The binder covers a helical stretch near the C-terminus of its target, a repressor from Enterobacteriaceae. This surface is a long strip of aliphatic and aromatic side chains, interrupted by a short loop and bordered by charged residues. The binder is a 76-residue minibinder with an N-terminal loop and two helices.

Target sequence: METKEIRRLRLKEWFKDRTLPPKEKSYLSQLMSGKSTFGEKAARRIEQTYGMPGGYLDMEPEDTTESSSSRSMALTPNQLELLQIFSAFPDNEQQEIIKELRNKKEAMEDLVARWLARQGRRA

Starting binder sequence: SPPPANDEGLSAEEIMRFLREYGRYIMVDDLVRFMRRRFIRIYGSSPEVEAKFRRFREIIWEFALELLDRIGEEVN

All structures and outcomes described here come from computation, and none is measured by experiment. Each variant is made from the parent sequence, meaning the best design up to that point, and is compared with it. Mutations are always in the binder, and target residues are identified as such.

## A5->D

With A5->D, the predicted affinity of the binder for the target stays about where it was. Position 5 lies in the N-terminal loop, where neither alanine nor aspartate makes a lasting contact with the target. The added charge appears to have no partner, and the mutation is not kept.

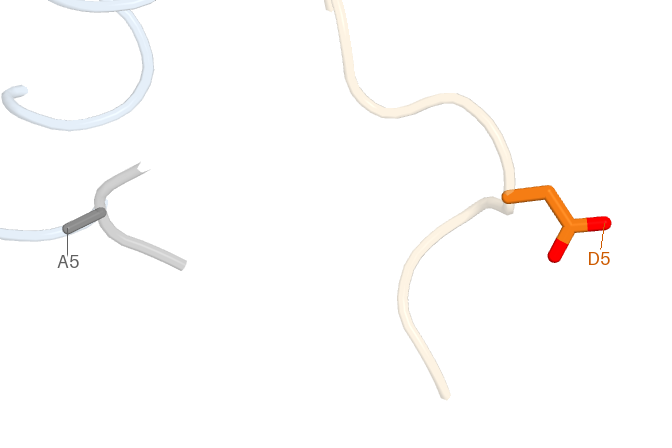
A5->D, with the old side chain in gray and the new one in orange; target residues, blue in the close-ups, are too distant to be drawn here. Only one of the repeated predictions is pictured each time, with dashes for its possible hydrogen bonds; the text counts only contacts that most of the models share.

## F18->V

The F18->V variant is predicted to bind the target worse. In the parent sequence, F18 on helix 1 rests against target L111, whereas the variant cannot be placed reliably on the target. Valine is shorter and less suited to a helix, so it probably fails to cover the leucine as the ring does. F18 stays.

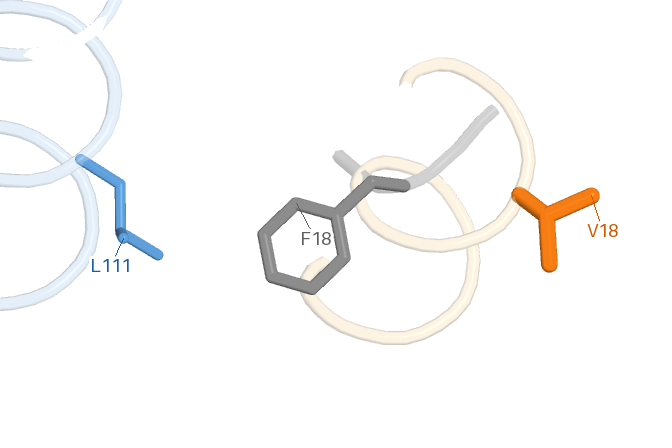
F18->V beside target L111, with the variant laid onto the parent's pose.

## Y22->M

When Y22->M is introduced into the parent sequence, modelled binding is weakened. Y22 sits one helical turn from F18 and also lies against target L111. With methionine, the binding geometry becomes uncertain. A flexible chain may be a poor substitute for a broad, rigid ring, even though it is hydrophobic. Tyrosine is retained.

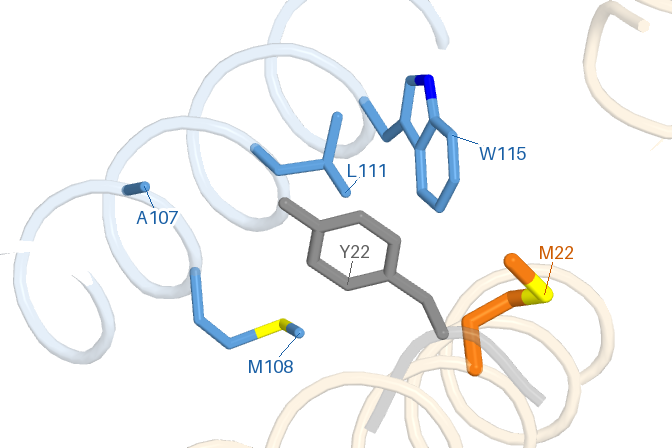
Y22->M with target A107, M108, L111 and W115.

## R55->E + E62->D

On this prediction, R55->E + E62->D would make binding far weaker. Both positions are on helix 2. In the parent sequence, R55 lies along target E81 and forms a salt bridge with it, while R55 and E62 each hydrogen-bond to target N78. The variant yields no dependable model of the complex.

Glutamate at 55 would face a like charge, and the shorter aspartate at 62 might not reach target N78. Either could be responsible, since they change together, and neither is kept.

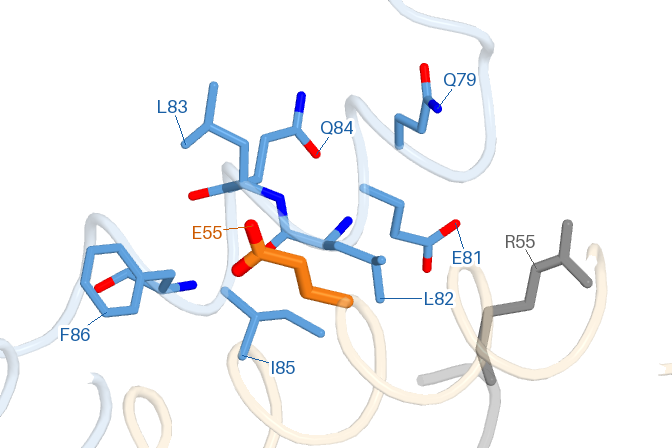
R55->E laid onto the parent's pose, with target residues including Q79, E81, L82 and I85.

## A12->L

With A12->L, the computed affinity is about the same. Neither side chain at this helix 1 position engages the target steadily. Elsewhere, binder L19 gains a contact with target M108 and binder I42 loses one with target E93. The extra hydrophobic bulk seems to find nothing to cover, so the parent sequence stands.

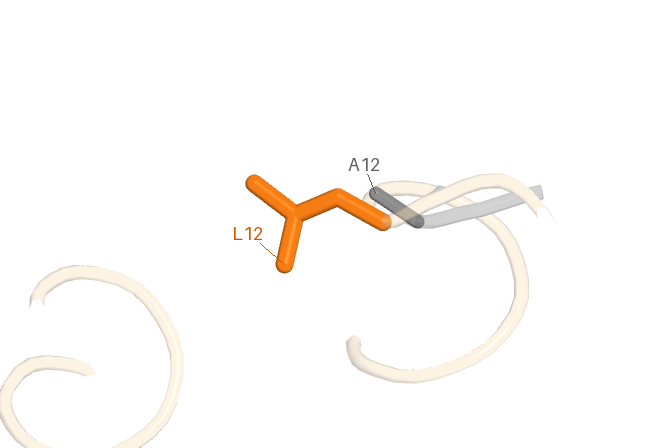
A12->L, with no target residue near enough to be drawn.

## I26->D

The I26->D variant is expected to bind the target about as well as the parent sequence. I26 on helix 1 is linked to target K104 by a backbone hydrogen bond, while aspartate holds no regular contact, despite a charge that could suit lysine. Binder F18 picks up target V112 and W115, as binder I15 loses target W115 and binder L31 loses target K104. These changes may offset one another. The mutation is not carried forward.

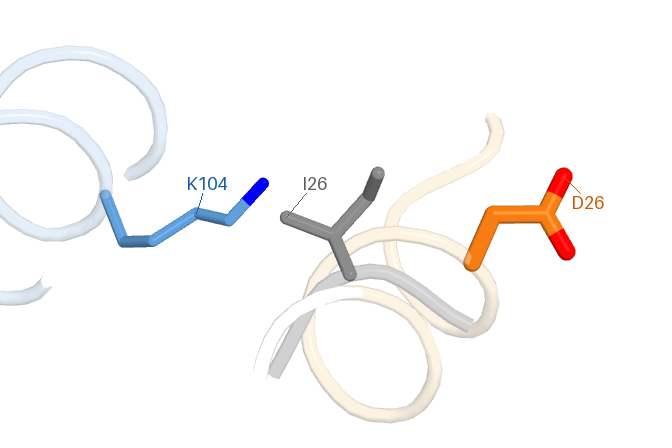
I26->D next to target K104.

## I15->F

When I15->F is introduced, predicted binding is greatly improved. Isoleucine at this helix 1 position touches target W115, and phenylalanine reaches target V112 as well. Nearby, binder L10 gains a backbone hydrogen bond to target W115, binder A12 settles against the same tryptophan, and binder L19 meets target M108.

The larger ring probably fills this hydrophobic patch more completely and helps seat the start of the helix. This variant becomes the parent sequence.

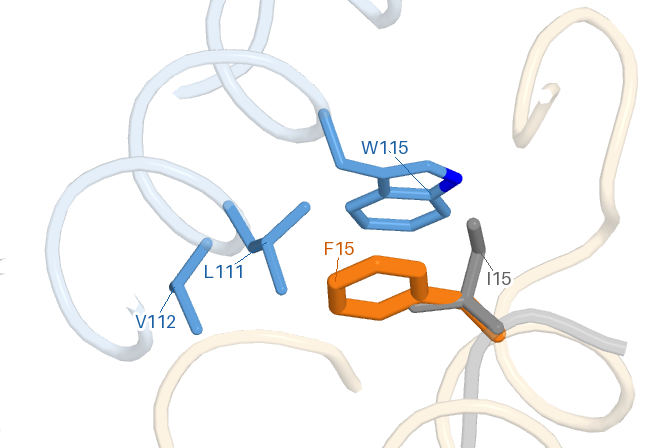
I15->F with target L111, V112 and W115.

## I42->V

On this prediction, I42->V would make no real difference to binding. Near the end of helix 1, both isoleucine and valine lean on target P90, and elsewhere binder F63 adds a contact with target N78. The smaller branched side chain seems sufficient for the proline but offers no advantage, so I42 remains.

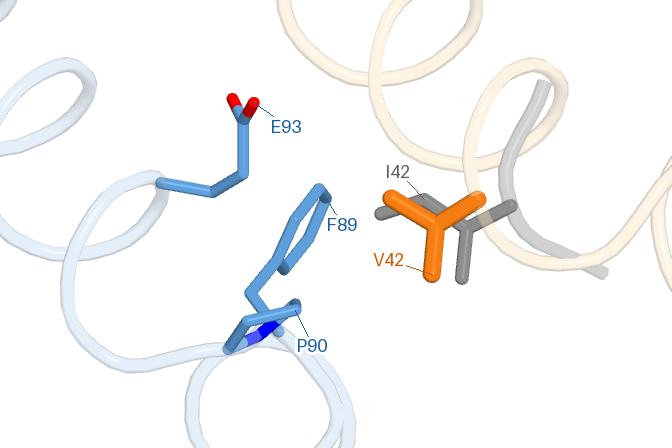
I42->V with target F89, P90 and E93.

## E8->Y

With E8->Y, the predicted affinity falls. In the parent sequence, E8 in the N-terminal loop lies against target R118, but tyrosine finds no stable partner. The binder shifts, losing the salt bridge from D7 to target R118, the backbone hydrogen bond from L10 to target W115, and the contact of F15 with target V112. Binder R38 and I42 newly touch target F89, apparently without making up for this.

An acidic residue may help hold the loop near the target's arginine. E8 is retained.

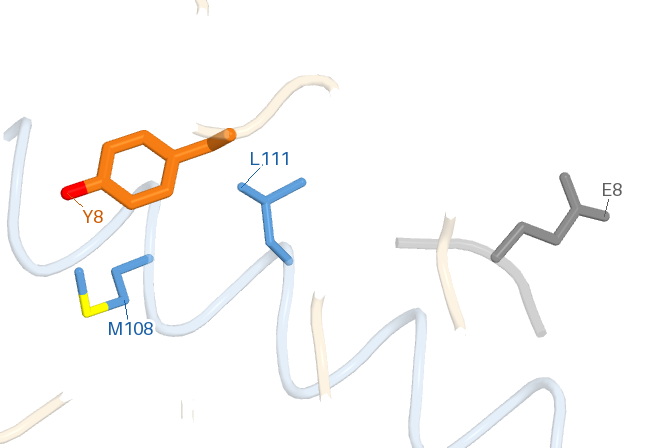
E8->Y with target M108 and L111, the parent binder laid onto the variant's pose.

## R38->H

The R38->H variant is predicted to bind the target far worse. R38 on helix 1 forms a salt bridge with target E93, and with histidine no trustworthy placement of the binder emerges. Histidine is shorter and mostly uncharged at neutral pH, so it likely lacks both the reach and the charge for this pairing. Arginine stays.

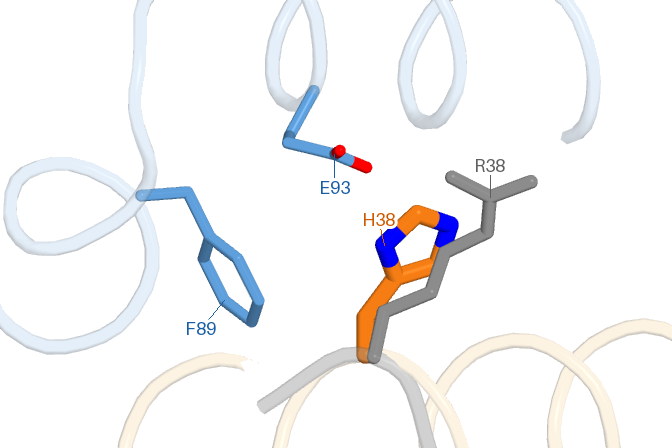
R38->H with target F89 and E93.

## Y43->H + F56->N

When Y43->H + F56->N is introduced into the parent sequence, modelled binding is severely weakened. Y43 on helix 1 touches target A88 and hydrogen-bonds to its backbone, while F56 on helix 2 covers target L82 and I85. The variant's position is too uncertain for its contacts to be read.

Histidine may fall short of that backbone, and asparagine would bring a polar amide to a nonpolar patch. Their separate effects are unknown, and both are discarded.

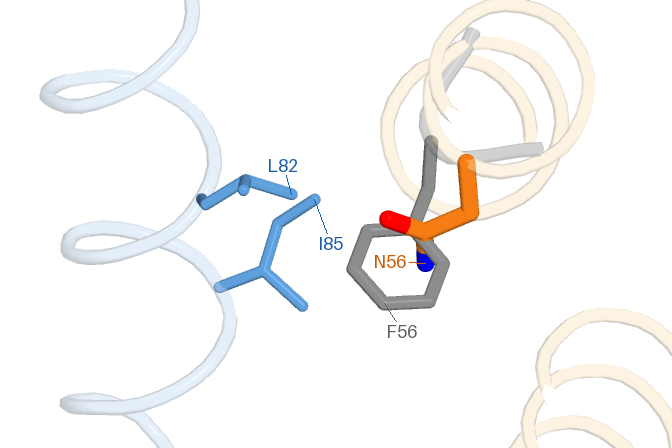
F56->N laid onto the parent's pose, with target L82 and I85.

## F34->M

On this prediction, F34->M would make binding weaker. F34 on helix 1 sits against target I97. Methionine keeps that contact and also touches target E100, but the binder moves. Its loop residues D7 and E8 lose target R118, and L10 loses its backbone hydrogen bond to target W115.

The rigid ring may help set how the helix lies, which would explain how a local gain can accompany distant losses. F34 is kept.

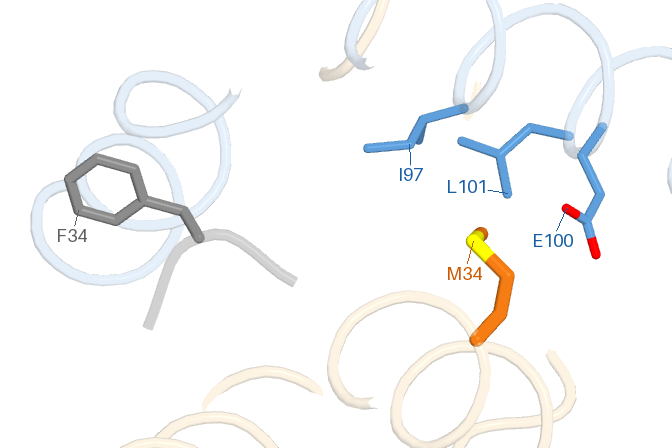
F34->M with target I97, E100 and L101, the parent binder laid onto the variant's pose.

## M27->E

With M27->E, the computed affinity falls sharply. M27, in the middle of helix 1, nestles against target K104 and M108. Glutamate makes no persistent contact, even with the lysine. The binder shifts, and its N-terminal loop again loses its links to target R118 and W115.

This site probably needs a nonpolar partner for the target's methionine and the hydrocarbon part of its lysine, and burying a charge there would be costly. The parent sequence is unchanged.

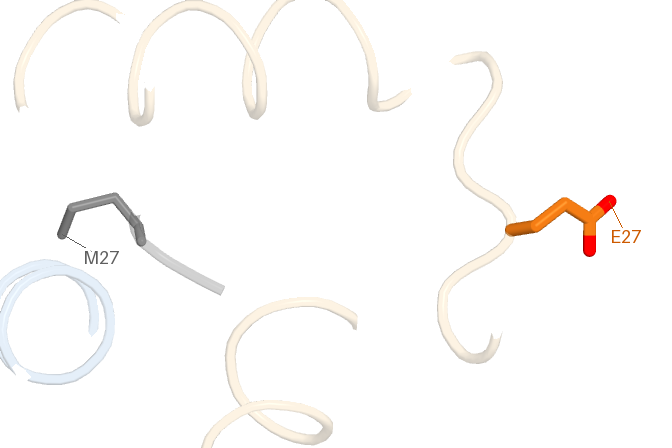
M27->E, with the parent binder laid onto the variant's pose and no target residue drawn.

## G23->L

The G23->L variant is predicted to bind the target better. Glycine at this helix 1 position has no consistent contact, and leucine only grazes target M108. Around it, binder L67 gains target M108, binder L19 trades target M108 and L111 for V112, and binder E8 loses target R118.

So light a direct contact hardly explains the gain. Leucine may steady the helix, as replacing glycine often does, or help its neighbors fit. The mutation joins I15->F in the parent sequence.

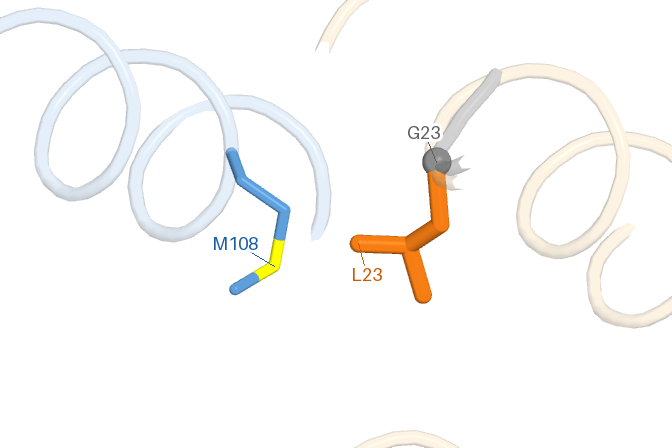
G23->L beside target M108, the parent binder laid onto the variant's pose.

## E74->R

When E74->R is introduced, predicted binding is left essentially unchanged. E74, near the end of helix 2, has a backbone hydrogen bond with target R121, whereas arginine merely brushes target V112 and L116. The tolerance of a charge reversal suggests that this position depends little on charge. The mutation is not adopted.

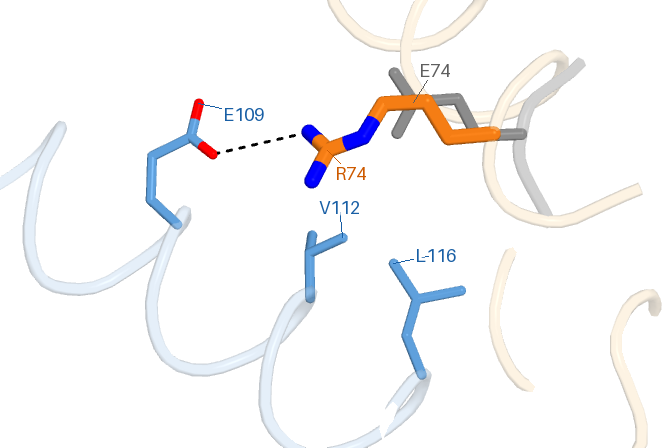
E74->R with target E109, V112 and L116.

## K52->M

On this prediction, K52->M would leave binding much as it is. Lysine and methionine at this helix 2 position both lie against target I85, and binder F53 gains a contact with target F89. The hydrocarbon stem of lysine probably already supplies what methionine offers, so K52 stays.

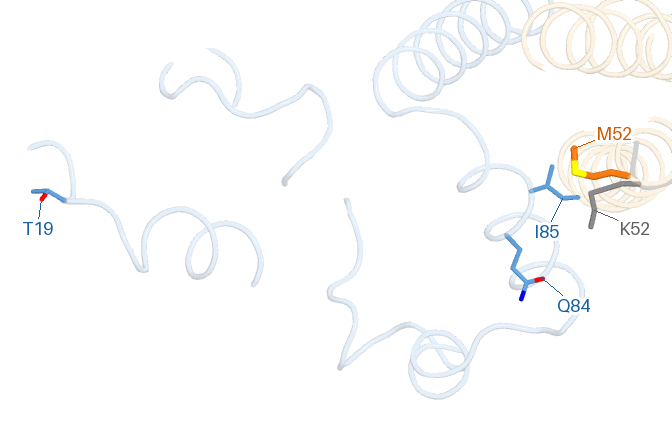
K52->M with target T19, Q84 and I85.

## D7->V + F56->L

With D7->V + F56->L, the predicted affinity rises. In the loop, the salt bridge from D7 to target R118 gives way to faint contacts between valine and target L111, R114 and W115. On helix 2, leucine keeps the contact that F56 has with target I85 but not the one with target L82. Binder I59 and I60 also lose target L82, binder L31 loses target L101, and binder R38 now rests against target E93.

These contacts do not readily explain the improvement. Leucine preserves the nonpolar character that asparagine removes at 56, and valine may suit the surface near target W115, but neither mutation can be credited alone. Both are carried forward.

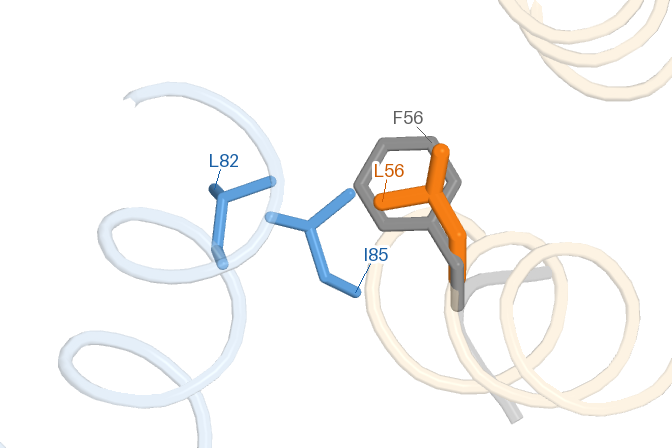
F56->L with target L82 and I85.

## The resulting design

The best design of the series carries D7->V + I15->F + G23->L + F56->L. It is predicted to bind far better than the starting sequence, and its interface is modelled with confidence.

Final binder sequence: SPPPANVEGLSAEEFMRFLREYLRYIMVDDLVRFMRRRFIRIYGSSPEVEAKFRRLREIIWEFALELLDRIGEEVN

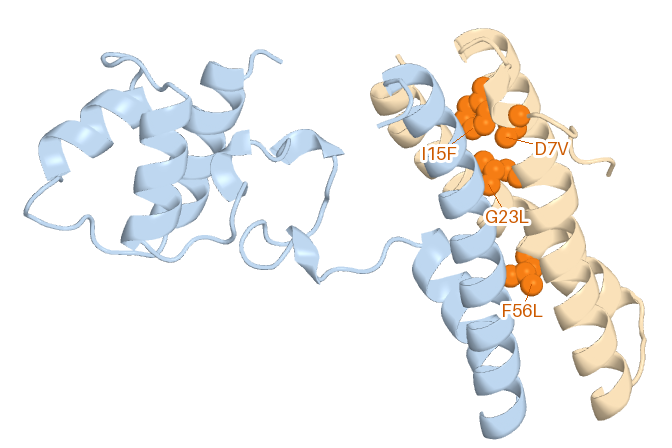
The whole final complex, with the target in pale blue, the binder in pale orange and the side chains that differ from the start as orange spheres.

## What this target asks of a binder

The predictions favor large hydrophobic side chains on helix 1 against target M108, L111, V112 and W115. Aromatic rings do better than the alternatives tried at binder positions 15, 18 and 22, leucine is preferred to glycine at 23, and methionine to glutamate at 27. Farther along, they favor phenylalanine at 34 over target I97 and a long, positive side chain at 38 for target E93. In the binder's loop, glutamate at 8 suits the target's arginines, and in the final model it forms a salt bridge with target R114.

Evidence from paired mutations is less specific. It is consistent with keeping binder Y43 for the backbone of target A88, R55 for target E81, E62 for target N78, and a nonpolar residue at 56 for target I85. Binder positions 5, 12, 26, 42, 52 and 74 accept the mutations tried without clear benefit. The predictions argue against trading the aromatic rings of helix 1 for smaller or more flexible groups, placing charged or polar groups on the hydrophobic strip, and removing the positive charges that face the target's glutamates.